Client: What is the target, and where does the binder sit on it?

Consultant: It is a PAS domain-containing protein from Brevundimonas. The site takes in a beta strand near the end of the chain, the largely hydrophobic sheet face beside it, and nearby helices and loops. All structures and binding outcomes discussed here are computed predictions, not measurements.

Client: Here is the target sequence: MIERWVALPRVGGLPARADLEPMRFGSLVPQLFSADRTARGATFRLAGAWIEALHGRRMAGVAMLDLWAPDSHALVHAALGQAVREARPVVMVAEADPLRGLLEIVIAPLRTSDGRTDRLIGLYQPVLKQERLREPIGPLTARVSMGVGVSNRPALALAAVDGRRIA

And here is the starting design, an 81-residue minibinder: MFLFSRILRRFGGRRNSELERILKILFARWADQNFDSSPDDLPRQMRIEPGPGPDSFTISVSSPELLKLLREAVREVLRDR

The two are predicted to dock like this:
Amino acid sequence: MIERWVALPRVGGLPARADLEPMRFGSLVPQLFSADRTARGATFRLAGAWIEALHGRRMAGVAMLDLWAPDSHALVHAALGQAVREARPVVMVAEADPLRGLLEIVIAPLRTSDGRTDRLIGLYQPVLKQERLREPIGPLTARVSMGVGVSNRPALALAAVDGRRIA
Amino acid sequence: MFLFSRILRRFGGRRNSELERILKILFARWADQNFDSSPDDLPRQMRIEPGPGPDSFTISVSSPELLKLLREAVREVLRDR
């Protein structure tokens, strides 16, 4: 997912949602979701069948934080904020109750057709053997959040951070 | 190099062997691609903070390329479990 997101055109500092064709993810399509950034975190718009089977529920309209244990809410909220602020993907490593199966959840920001930056695309990726992800899983606990955002900036290529256009 | 030792102490009684292993693998892979760089250049490209939950942490890196190496290091540690 990150490689496809990086390869997209960046008119206005973020890839446009319209330029991202989900079918190009091939066998990963069932593991994709889209969400809207909200003040409380994010709300799912759509989720692939693998994600819905994993959680044992339809995802449209679900608040993302409701899937996470309360102790993880601050980290997830901060990771979503970092993705939008830095205009870069974040990756969360999560444990799923009760068997503590491990997931990477990749989240990247997108620009909508009306120029807003409150759309997210995401991907669930199992990290360990899937037998630990017995459906339906319980709450997620965040173990690691990984992102791009350290101030030592060869990467101020860059313009999206302060709104200046890069030539 | 021992900057990572100070960071590891911030995680209390679980100075997490997983985080230490992640950082050792990351450094080895980074150094293999960056022979001409000082070892101290890697810590300058990273920020590691304790997470709000038990045994959790946040790692920020300076570039998508370093993020890819970090993800690979995390996967290697988790796969060995």

How do they fit together?

Consultant: In the model, the binder's second strand pairs with the target's backbone at Ser145, Gly147 and Gly149. Its fourth helix lies across the sheet, covering target Met146 and forming salt bridges with target Glu104. Each mutant is compared with the parent sequence, meaning the best binder up to that point.

Client: What does L70K do in the fourth helix?

Consultant: It underperforms in silico by a wide margin. Binder Leu70 rests against target Met146, and with lysine there, no reliable bound arrangement emerges. The likely cause is the cost of burying a charge against a nonpolar side chain.

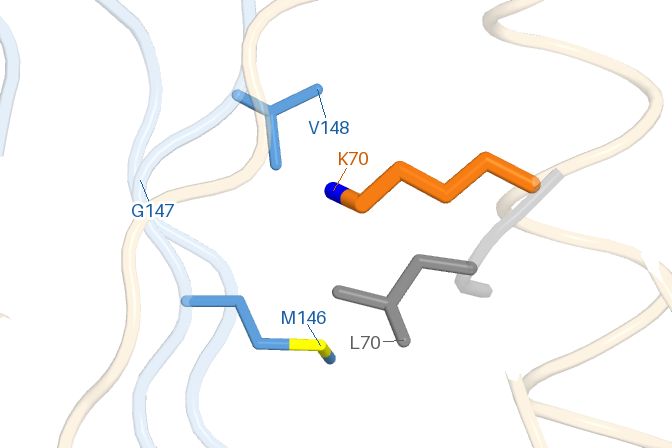
L70K is shown with target Met146, Gly147 and Val148, with the old side chain in gray, the new one in orange and target residues in blue. Here and below, any dashes link polar atoms that lie close in one sampled model; some don't hold up in repeat predictions, and the text doesn't count them.

Client: How about Q45K in the third helix with S62F in a loop?

Consultant: The pair underperforms in silico. Binder Gln45 grazes target Val150, while lysine finds no lasting partner. Binder Ser62 brushes target Val148 and Val150, while phenylalanine leans on target Gly149 and Ser151. Those offer a large ring little hydrophobic surface, but either mutation could be responsible.

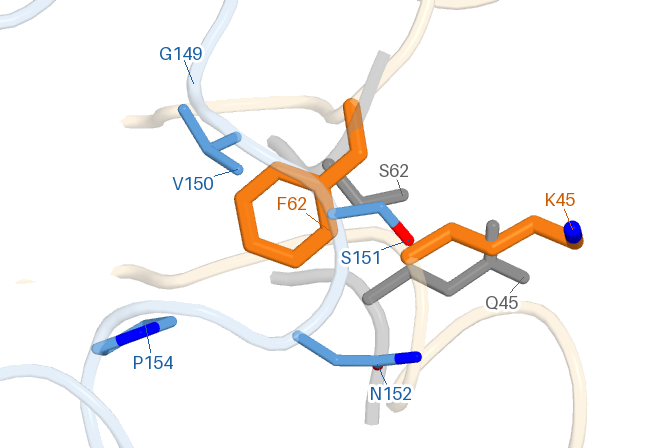
S62F and Q45K appear with target Gly149, Val150, Ser151 and Asn152.

Client: And E18Y in the second helix with V61Q in the second strand?

Consultant: In silico, this mutant underperforms the parent sequence. Binder Glu18 trades its salt bridge to target Arg143 for tyrosine packing against target Val144. Glutamine loses the backbone hydrogen bonds that binder Val61 makes to target Gly147 and Gly149. The binder shifts, and its Ile59 and Ser60 lose hydrogen bonds to target Ser145 and Gln82. Disrupted strand pairing is a plausible explanation, though the two mutations' effects are entangled.

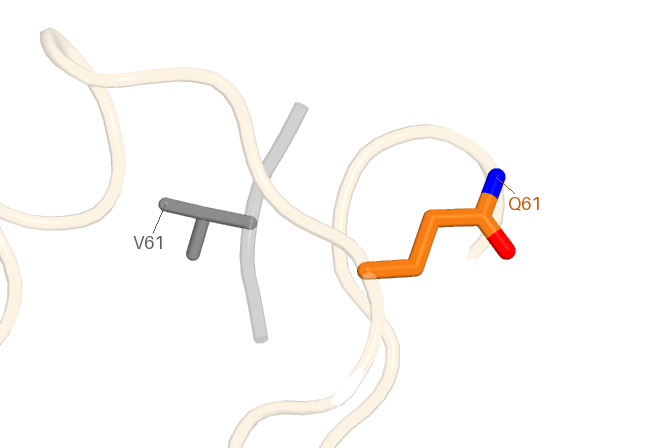
V61Q is shown with the old binder overlaid on the new pose, and no target residue near enough to draw.

Client: What happens with V61A alone?

Consultant: It underperforms in silico. Alanine keeps both backbone bonds and adds one to target Val150, so those contacts do not explain the drop. Valine's branched side chain favors a strand conformation, and may hold this segment in shape better.

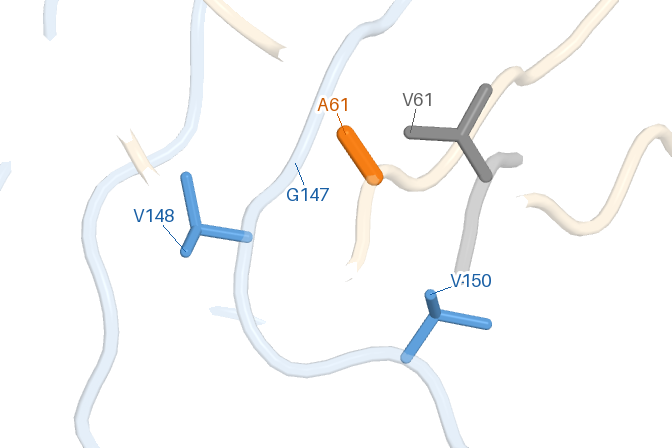
V61A is drawn beside target Gly147, Val148 and Val150.

Client: What about L67F in the fourth helix?

Consultant: This mutant outperforms the starting design in silico and becomes the parent sequence. Binder Leu67 touches target Met146 and Val148. Phenylalanine keeps both and also reaches target Ile2, Val91 and Gly147, suggesting that the broad ring fills a hydrophobic hollow more completely. Elsewhere, binder Pro64 settles against target Arg88, and binder Pro52 moves from target Ala74 and Leu75 to Asp71.

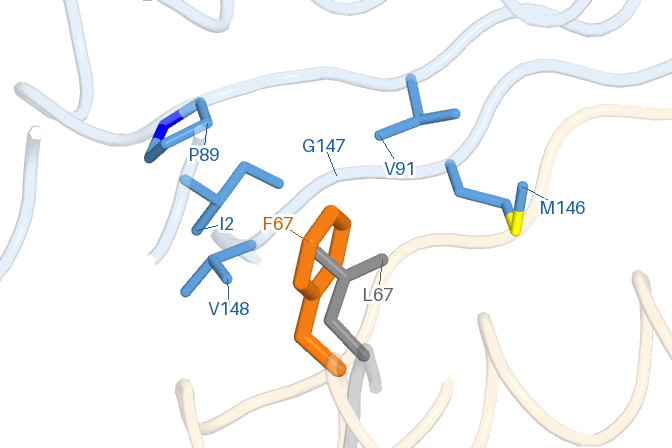
L67F is shown among target Ile2, Val91, Met146, Gly147 and Val148.

Client: How does S60T in the second strand fare with P64E in the fourth helix?

Consultant: Together they underperform in silico. Threonine keeps serine's hydrogen bond to target Gln82 and adds packing against target Arg88, Gly147 and Leu156. Glutamate gives up proline's contact with target Arg88, touching target Val6 and making a backbone bond to target Gly149. However, the binder moves, and its Asp55 and Ser56 lose contacts with target Arg143. That rearrangement may outweigh the local gains.

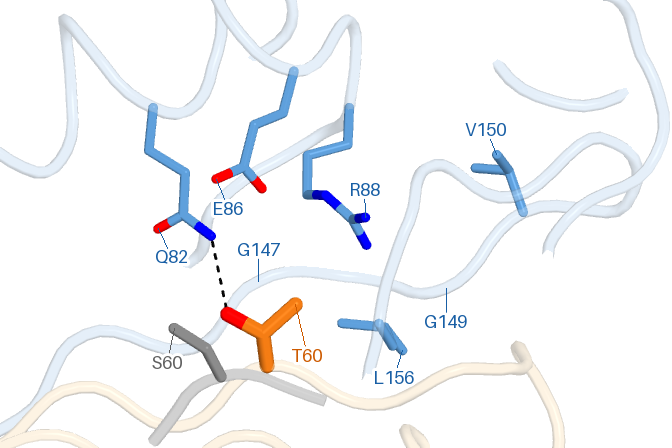
S60T appears with target Gln82, Arg88, Gly147 and Leu156.

Client: And S60L combined with F67S?

Consultant: That combination underperforms heavily in silico. Leucine still touches target Gln82 but cannot replace serine's hydrogen bond. Binder Ser67 contacts target Val148 and bonds to the backbone of target Gly149, but the ring's other packing disappears and the binder shifts. Emptying the hydrophobic hollow is probably costly, although the lost bond may contribute too.

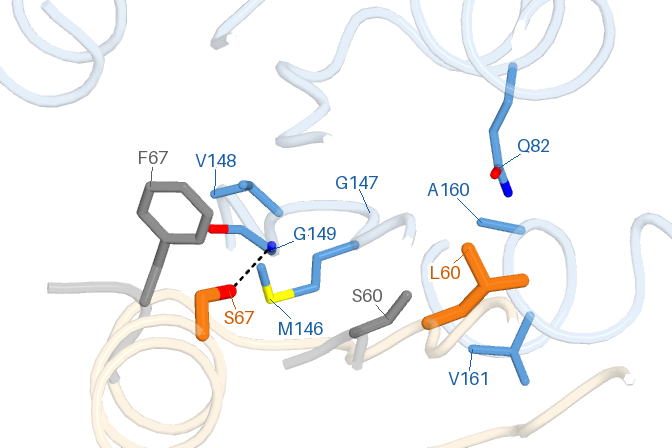
F67S and S60L are drawn with target Gln82, Met146, Val148 and Gly149.

Client: What does the loop mutation P52G do?

Consultant: It ties with the parent sequence in silico, and ties are not carried forward. Proline lies against target Asp71, whereas glycine only skims target Asp71 and Leu75. Binder Gly53 gains a backbone bond to target Asp71 as binder Asp55 loses one to target Arg143, so the changes may cancel.

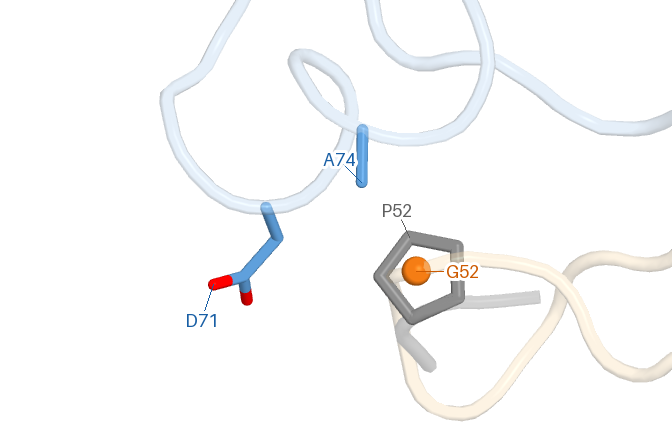
P52G is shown near target Asp71 and Ala74, with the old binder overlaid on the new pose.

Client: And P64I?

Consultant: The result in silico is about the same. Isoleucine exchanges proline's contact with target Arg88 for target Val6 and Pro89. Binder Phe67 and Arg71 pick up some packing, while binder Asp55 loses its backbone bond to target Arg143. This end of the helix seems able to accommodate different contacts.

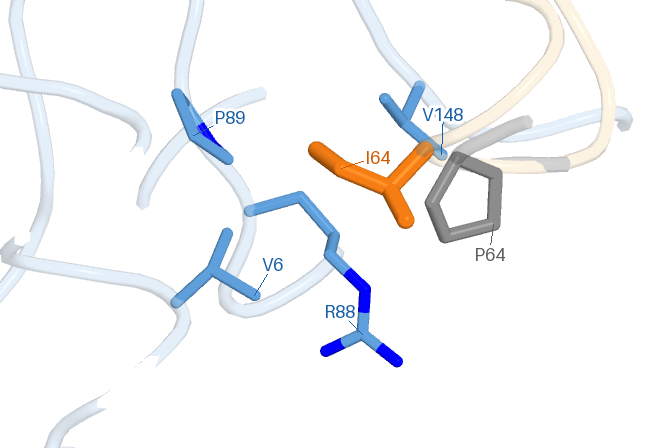
P64I appears beside target Val6, Arg88 and Pro89.

Client: How does E18S compare?

Consultant: It matches the parent sequence in silico. Serine hardly reaches target Arg143, so glutamate's salt bridge is gone at no apparent cost. That bridge probably contributes little, as is common when water competes for the charges.

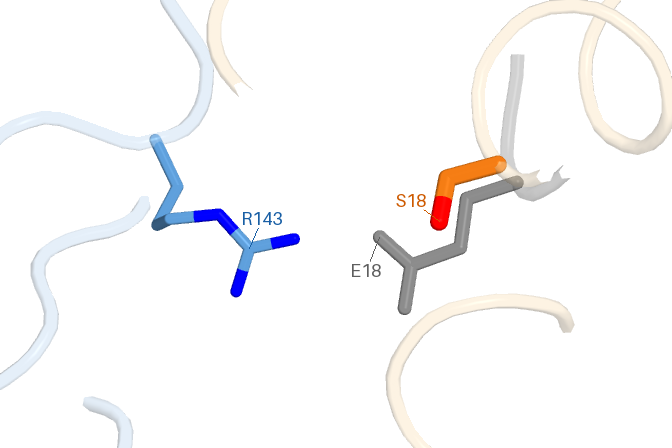
E18S is drawn with target Arg143.

Client: What about V61S with R71Y in the fourth helix?

Consultant: This mutant greatly underperforms in silico. Binder Ser61 retains the strand's backbone bonds and adds a hydrogen bond to target Gly147. Binder Tyr71 still touches target Val91, but replaces arginine's salt bridge to target Glu104 with packing and a hydrogen bond. Losing the charge pair could hurt, and V61A suggests that losing valine does as well.

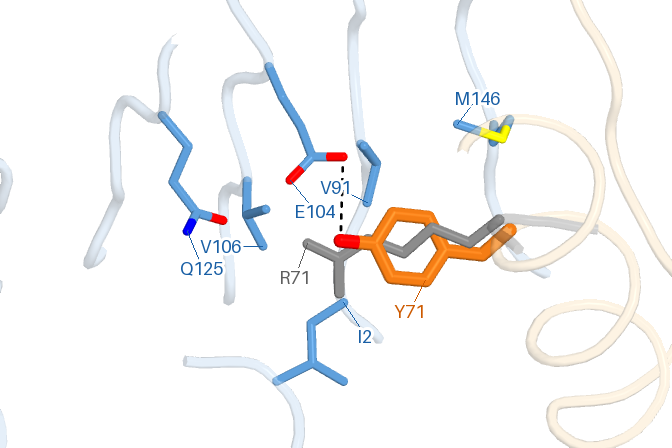
R71Y is shown with target Val91, Glu104, Gln125 and Met146.

Client: And A28R in the second helix with R47E in the first strand?

Consultant: In silico, they make no real difference. Binder position 28 has no persistent target contact either way. Binder Arg47 only brushes target Val150 and Asn152, while glutamate packs against target Val150 and Ser151 and hydrogen-bonds to target Ser151 and Asn152. Extra contacts at this fringe of the site appear to be worth little.

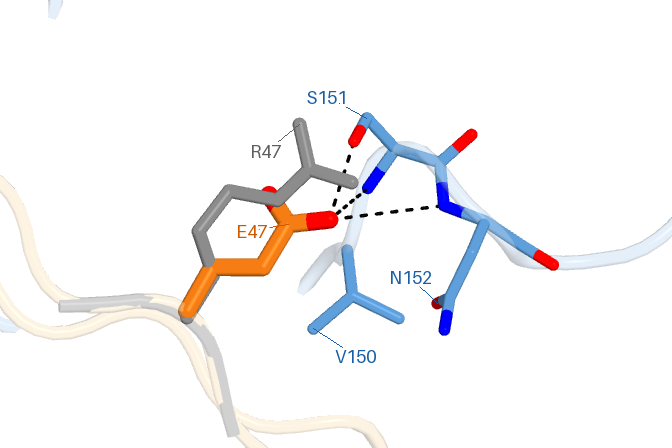
R47E appears alongside target Val150, Ser151 and Asn152.

Client: What does F67M do?

Consultant: It underperforms sharply in silico. Methionine keeps contact with target Val91, Met146, Gly147 and Val148 but misses target Ile2. The binder repositions, losing its packing against target Asp71 through Pro52, Arg143 through Ser56, and Arg88 through Pro64. Hydrophobicity alone seems insufficient here, and the rigid, flat ring may help seat the whole binder.

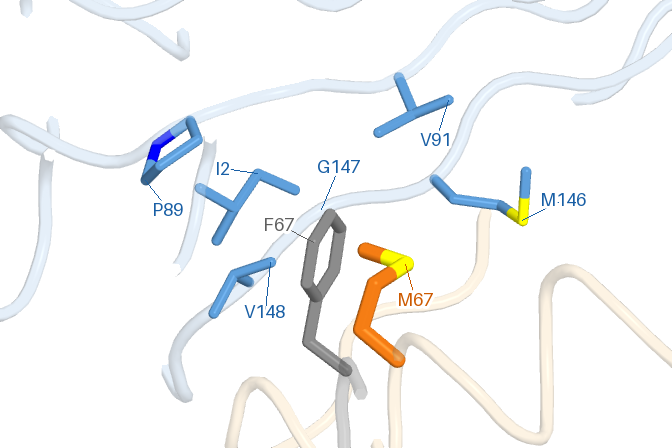
F67M is drawn among target Ile2, Val91, Met146 and Val148.

Client: How about R79K, near the end of the fourth helix?

Consultant: It comes out level in silico. Binder Arg79 rests on target Leu128, and lysine scarcely reaches it, which suggests that this contact is dispensable.

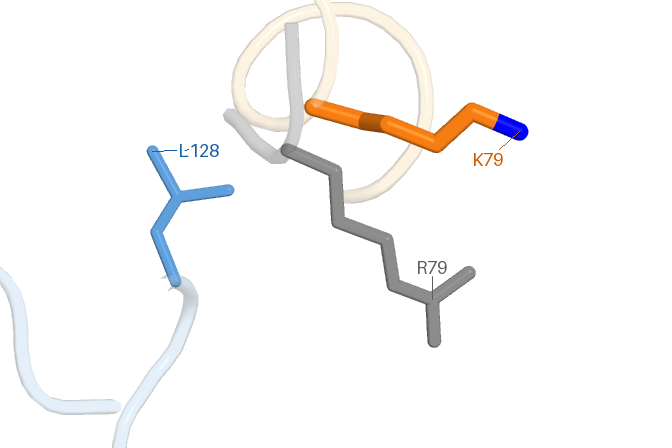
R79K is shown next to target Leu128.

Client: And T58S in the second strand with P64D?

Consultant: Performance in silico is essentially unchanged. Serine lies against target Ser145 just as threonine does. Aspartate turns proline's packing against target Arg88 into a salt bridge, apparently an even trade.

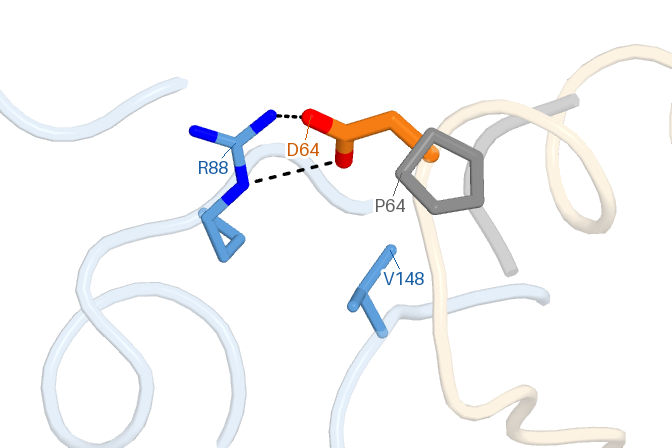
P64D appears with target Arg88 and Val148.

Client: What happens with F57G in the second strand plus R71N?

Consultant: The mutant underperforms in silico by a large margin. Glycine loses binder Phe57's packing against target Val144 and its backbone bond to target Arg143, keeping the one to target Ser145. Binder Asn71 hydrogen-bonds to target Glu104 and touches target Met146, but lacks arginine's salt bridge and its contact with target Val91. Binder Pro52, Asp55 and Pro64 also lose contacts. A floppier strand and a missing charge pair are both plausible causes.

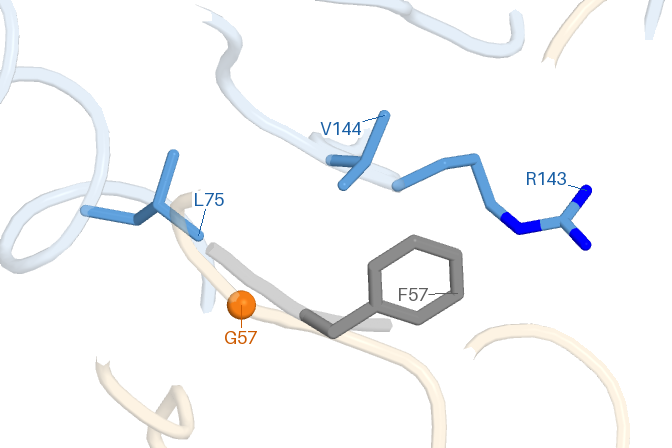
F57G is drawn near target Leu75, Arg143 and Val144.

Client: What about the loop mutation S63N with R79Q?

Consultant: They are on a par with the parent sequence in silico. Binder position 63 only grazes target Val148 with either side chain, and glutamine rests on target Leu128 as arginine does. A positive charge at binder position 79 looks unnecessary.

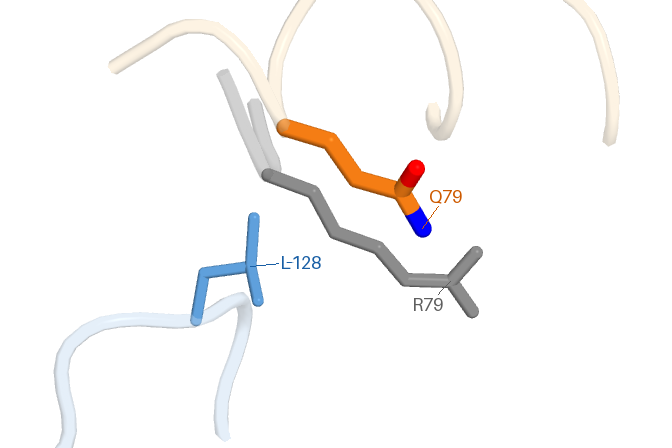
R79Q is shown beside target Leu128.

Client: And S62A with R79L?

Consultant: This pair outperforms the parent sequence in silico, and both mutations are kept. Alanine sits against target Val150, which serine only brushes. Leucine leaves arginine's partner, target Leu128, for target Leu102, Glu104 and Val127. Binder Arg75 also gains a hydrogen bond to target Gln125, while binder Leu78 loses contact with target Val93. Better nonpolar packing at either mutated position could explain the gain, so neither gets sole credit.

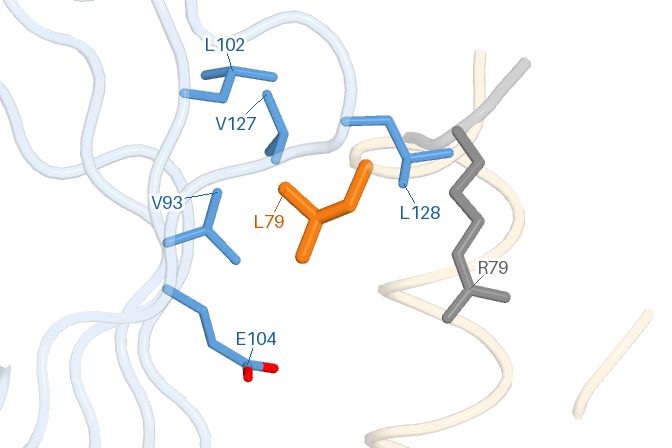
R79L appears with target Leu102, Glu104, Val127 and Leu128.

Client: Which design is best overall?

Consultant: The one carrying S62A, L67F and R79L. It far outperforms the starting design in silico, and its interface is predicted with confidence.

Its sequence is: MFLFSRILRRFGGRRNSELERILKILFARWADQNFDSSPDDLPRQMRIEPGPGPDSFTISVASPELFKLLREAVREVLLDR

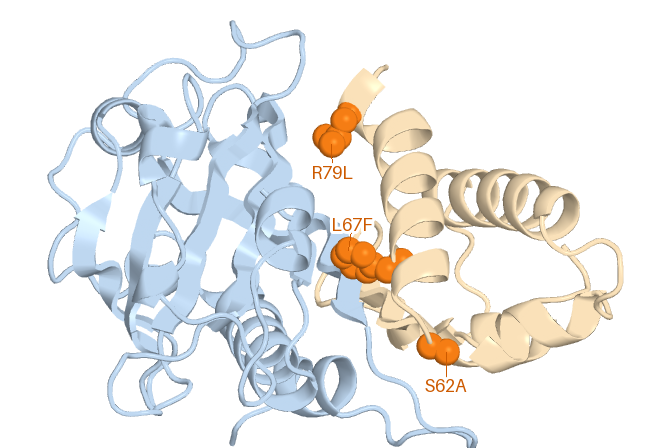
The whole final complex is shown with the target in pale blue, the binder in pale orange and side chains that differ from the start as orange spheres.

Client: So what does this target want from a binder?

Consultant: The predictions favor a paired strand backed by a hydrophobic helix face. Binder Phe57, Ile59 and Val61 bond to the target backbone from Arg143 to Gly149, and binder Ser60 supplies a hydrogen bond to target Gln82. On the helix, the clearest preference is phenylalanine at binder position 67, with nonpolar Leu70 and Val74 covering target Met146. Binder Arg71 and Arg75 complement the charge of target Glu104, though their separate contributions are unresolved. A small alanine at binder position 62 and a leucine at 79 are favored as a pair.

The predictions argue against lysine at binder position 70, a flexible methionine at 67 and alanine at 61. Mutants with polar residues at 61 or 67, glycine at 57, or replacements at 60 or 71 also fare worse, though each carries a second mutation. Binder positions 18, 28, 47, 52, 58, 63 and 64 tolerate at least some change, but new contacts there bring no predicted gain in binding.